The starting design is a 92-residue minibinder of three helices, set against the UPF0225 protein BTA51_17910 from Hahella sp. CCB-MM4. All complexes here are modeled, so every binding outcome is a prediction, not a measurement.

Target: MTQTSNLLCPCGSGKNYQACCEIYHQGQAAPDPESLMRSRYTAFSGSMWQYLLDTWHSSTRPASLGNDDPVEWFKLEVHESSADSDKGKVSFSATFRQAGKWMQLRENSRFLHENGRWYYVDGDAEWVELDPGRNDPCPCGSGKKFKKCCG

Starting design: ELEELFEEARRMYRDMEEVRREFRERSEERPRNWLEALMLAIFDSKVTRAEEELERLIERGEYDWAEVEELARRMRSYLAQFKALLAARRAQ

The binder lays its second helix, and the loop before it, across the target's strands. Its W34 and L38 sit among aromatic side chains, while its L40, A41 and D44 gather around the target's W127. Each step alters the parent sequence, the best design so far.

What does Q81S do, shortening a third-helix glutamine that grazes the target's D69?

Prediction: It scores level with the parent sequence, which stays. Serine makes no lasting contact, so the original touch probably matters little.

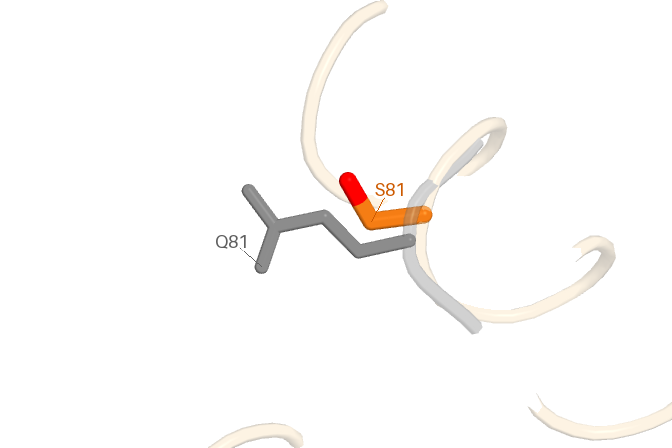
Q81S, with the old binder laid onto the new pose and no target residue near enough to draw; close-ups show old side chains gray, new ones orange and target residues blue. The close-ups each come from a single predicted structure, whose polar contacts are dashed; a bond that most other predictions lack is treated as absent in the text.

The binder's I42 rests against the target's D69, V71 and Q98. How does I42M fare?

Prediction: It underperforms in silico and is dropped. Methionine keeps V71 and Q98 but trades D69 for N67, and the binder's W34 shifts away from the target's W56 and L105. A flexible chain may brace the helix less well than branched isoleucine.

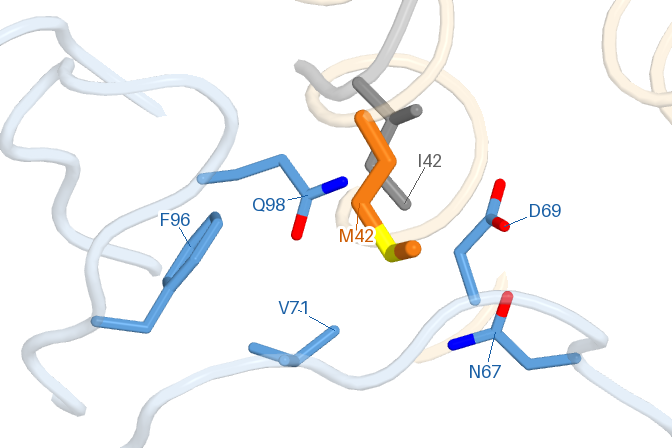
I42M beside target N67, D69, V71 and Q98.

The binder's W34 lies against the target's F44, L52, W56, L105, E107 and Y120, with a backbone hydrogen bond to E107, while L35 touches W56. What comes of W34F+L35Y?

Prediction: The pair is computed to be favorable and becomes the parent sequence. F34 settles among the target's F44, W73, F92, A94 and L105, with backbone hydrogen bonds to E107 and Y120. Y35 spreads over F44, W49, W56, L65 and G66, hydrogen-bonding to the G66 backbone. The smaller ring may fit the pocket better while tyrosine covers its rim, but their contributions cannot be separated.

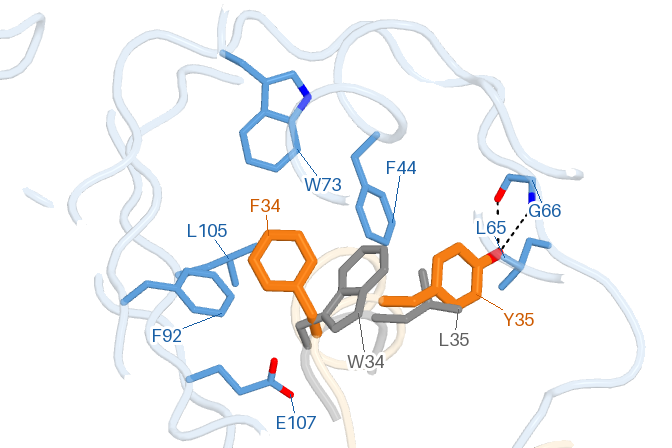
W34F+L35Y among target F44, L65, G66, W73, F92 and L105.

What about A88E, at a third-helix position with no stable hold on the target?

Prediction: The calculation is indifferent, and alanine stays. Glutamate finds no partner either, which likely explains the tie.

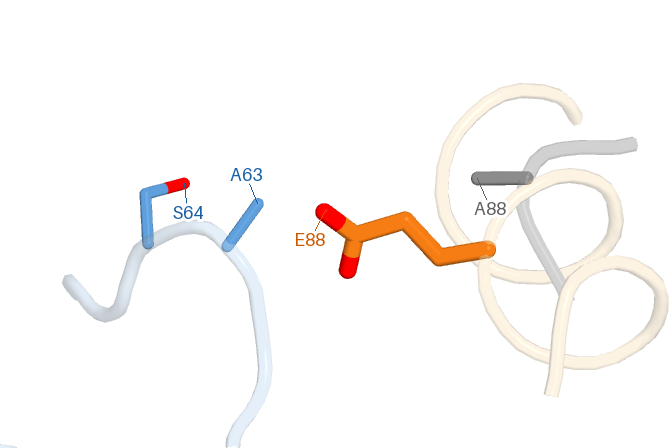
A88E near target A63 and S64.

The binder's loop residue P31 leans on the target's A125 and W127, and L38 nestles against F44, W73, F96 and L105. What happens with P31Y+L38E?

Prediction: The variant scores far below the parent sequence and is discarded. No reliable pose emerges. Burying a carboxylate among hydrophobic side chains is a plausible cause, though losing the rigid proline may also count.

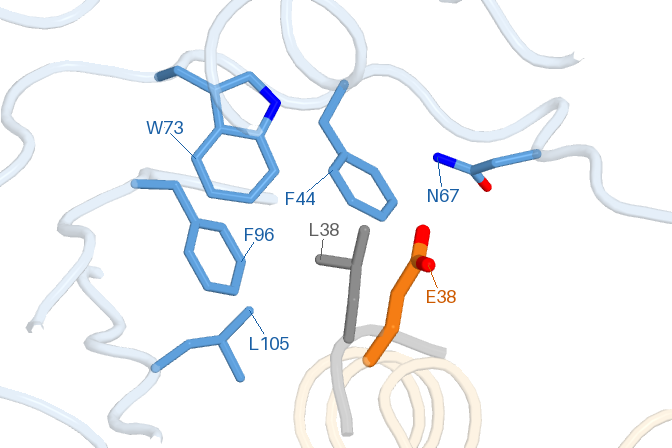
L38E, laid onto the earlier pose, with target F44, W73, F96 and L105.

Along the second helix, M39 touches the target's N67, A41 meets W127, and R49 lies on A99 and hydrogen-bonds to its backbone. Where does M39S+A41L+R49E land?

Prediction: It comes out about even and is not kept. L41 reaches the target's F96, Q98 and M103 as well as W127, but S39 loses contact and E49 only brushes A99. Gains and losses may cancel.

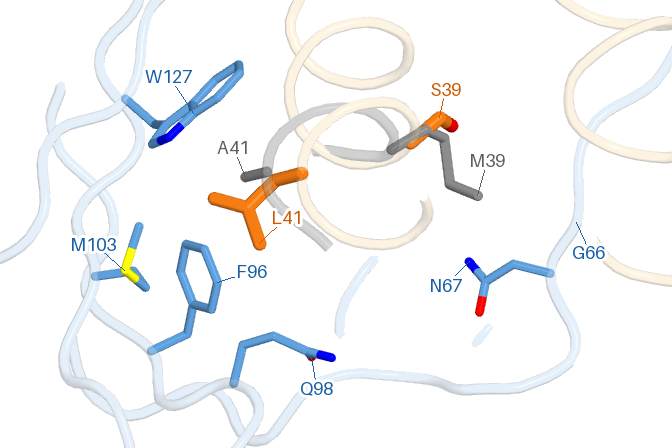
A41L and M39S with target N67, F96, Q98, M103 and W127.

How does N33D+L38E+L40M compare? The binder's N33 sits against the target's W56 and Y120, L38 fills its aromatic hollow, and L40 touches W127.

Prediction: The calculation strongly disfavors it, and the parent sequence stands. The binder cannot be placed with confidence. Glutamate at 38 again falls under suspicion, though it is again accompanied by other substitutions.

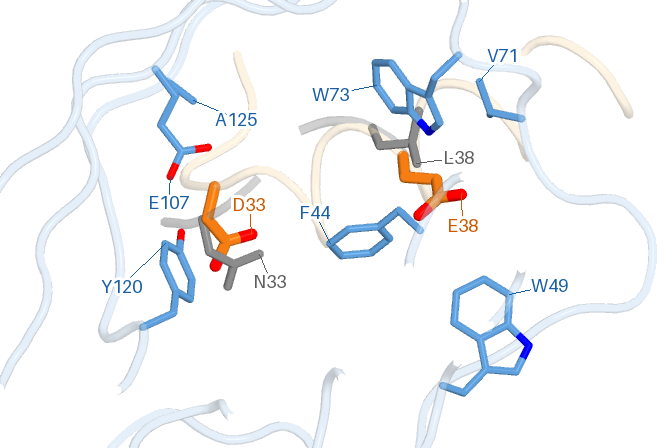
L38E and N33D with target F44, W73, E107 and Y120.

And L38F alone, putting a ring where leucine meets the target's F44, W73, F96 and L105?

Prediction: It scores much the same, so leucine remains. Phenylalanine keeps those partners and adds N67 and V71, while the binder's Y35 loses the target's W49 and W56. The site seems to accept either hydrophobic residue.

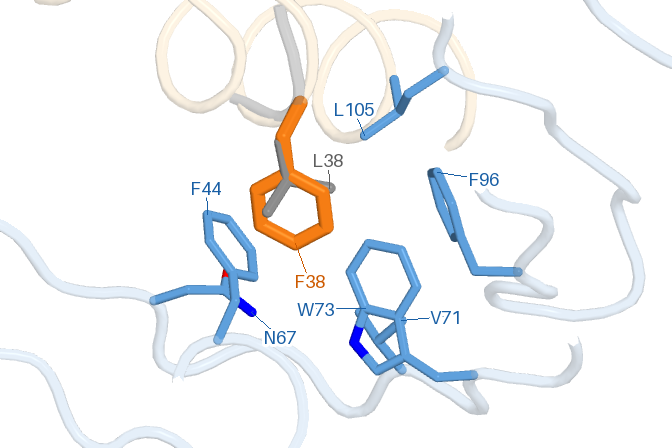
L38F among target F44, V71, W73, F96 and L105.

The binder's K46 forms a salt bridge with the target's D69. What is the effect of K46Y?

Prediction: It outperforms the parent sequence in silico and replaces it. Y46 has no persistent target contact, but the binder's Y78, on the third helix, now lies against D69 and hydrogen-bonds to it. Other links lapse, including binder S45 to target Q98 and binder E52 to target K101. The benefit may be indirect; the contacts do not clearly explain it.

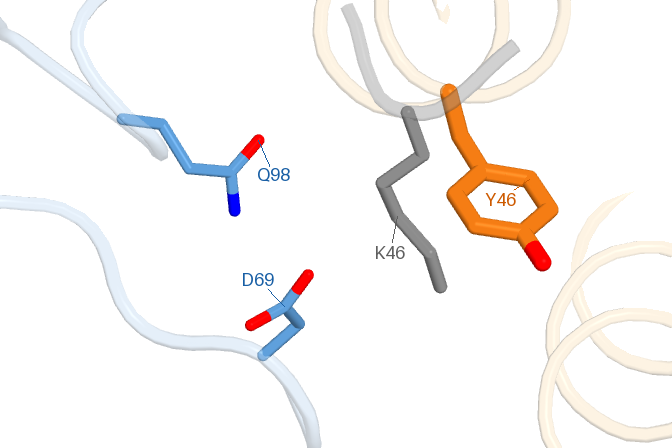
K46Y with target D69 and Q98.

First-helix F23 joins L40 on the target's W127, and N33 adjoins W56 and Y120. What follows from F23Y+N33I+L40I?

Prediction: The set is computed to be highly unfavorable and is left behind. With no dependable pose, the cause is uncertain. Isoleucine may disturb the turn into the second helix, which asparagine often suits, or packing around W127 may suffer.

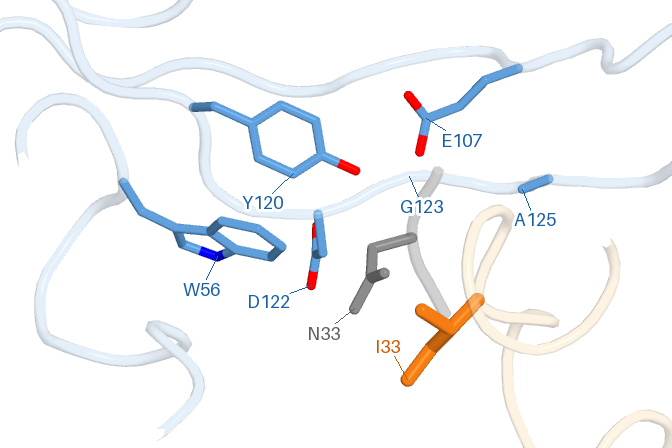
N33I, laid onto the earlier pose, with target W56, E107 and Y120.

What about L40M+E52R+Y78K? Here L40 touches the target's W127, E52 has no regular partner, and Y78 hydrogen-bonds to D69.

Prediction: This combination scores above the parent sequence and is carried forward. M40 stays on W127, R52 remains unengaged, and K78 forms a salt bridge with D69. The binder's Q92 also gains a hydrogen bond to the backbone of the target's R61. Charge pairing is a reasonable explanation, but no substitution is isolated. Methionine at 40 is at least tolerated here.

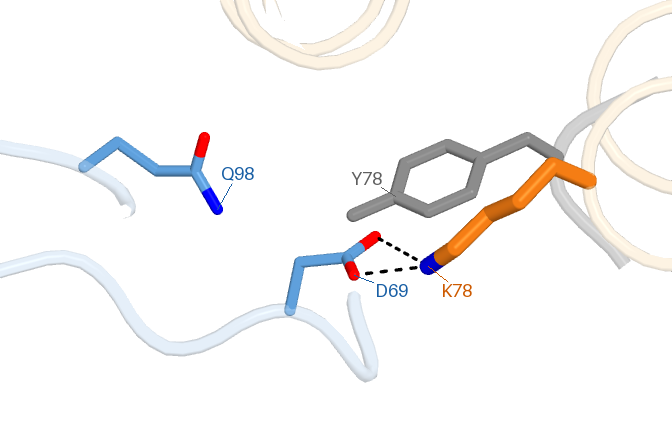
Y78K with target D69 and Q98.

The binder's Q81 now skims the target's D68. What does Q81S do in this setting?

Prediction: The calculation again shows no preference, and glutamine stays. Serine falls out of contact, suggesting that this position is peripheral.

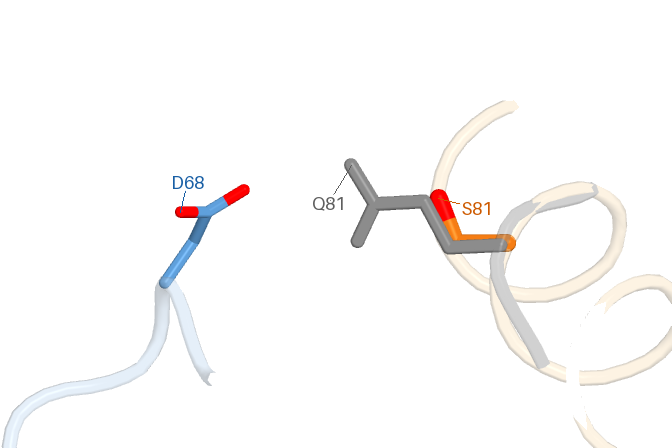
Q81S beside target D68.

The binder's A37 lightly touches the target's L105, A125 and W127. A41 and D44 lie on W127, with D44 near the like-charged E129. How does A37Y+A41I+D44V do?

Prediction: It underperforms badly in silico and is set aside. The model offers no trustworthy placement. Tyrosine may crowd the space at 37, and β-branched residues may strain the helix. Bulk at 41 alone is a weaker explanation, since leucine was accommodated there.

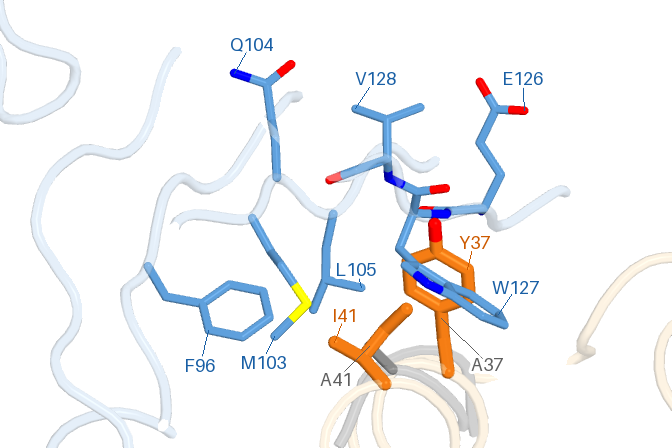
A37Y and A41I, laid onto the earlier pose, with target F96, M103, L105 and W127.

What of M39Q+S45A, where M39 rests on the target's N67 and S45 just reaches Q98, K101 and M103?

Prediction: The pair is disfavored by the calculation and not adopted. A45 sits against Q98, but Q39 only grazes G66 and N67, and the binder's Y35 loses the target's W49 and G66. Looser packing along this loop may contribute, although similar losses accompanied M39S in a tie.

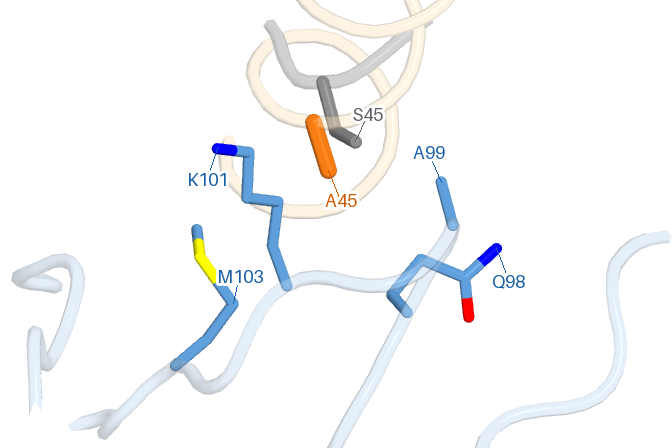
S45A with target Q98, A99, K101 and M103.

The binder's M39 meets the target's N67, I42 contacts D69 and Q98, and K78 pairs with D69. What results from M39A+I42A+K78E?

Prediction: It scores far below the parent sequence, which is retained. A39 loses contact, A42 hardly reaches Q98, and E78 puts a negative charge beside D69. Lost packing and repulsion probably combine.

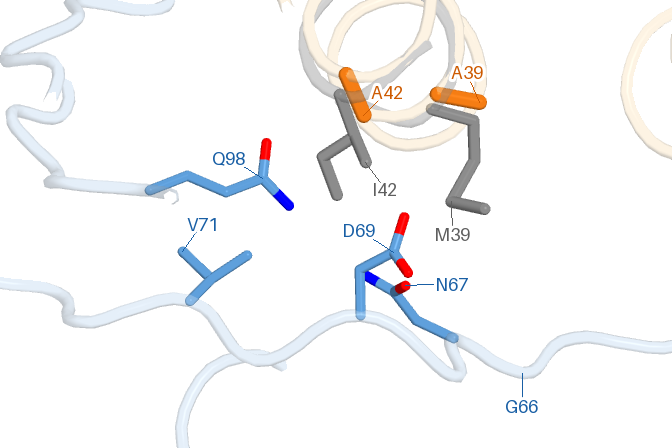
I42A and M39A with target N67, D69, V71 and Q98.

The best design carries W34F+L35Y+L40M+K46Y+E52R+Y78K. It is computed to be far more favorable than the start, with a confidently modeled interface.

Final design: ELEELFEEARRMYRDMEEVRREFRERSEERPRNFYEALMMAIFDSYVTRAERELERLIERGEYDWAEVEELARRMRSKLAQFKALLAARRAQ

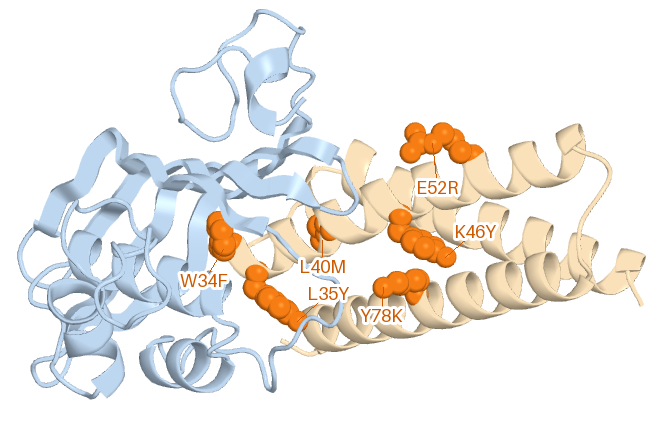
The final complex, target pale blue and binder pale orange, with side chains that differ from the start as orange spheres.

The predictions favor hydrophobic anchors early in the binder's second helix: phenylalanine at 34 in the pocket lined by the target's F44, W73 and F92, tyrosine at 35 along its rim, and leucine or phenylalanine at 38. They prefer isoleucine to methionine at 42, and the best design surrounds the target's W127 with F23, P31, M40 and A41. The target's D69 appears to suit a hydrogen-bond donor or positive charge at binder position 78, with tyrosine favored over lysine at 46. Binder positions 81 and 88 seem to matter little. On the evidence of combined substitutions, the predictions argue against acids at 38 or 78, bulk at 37, replacing N33, and trimming both 39 and 42 to alanine.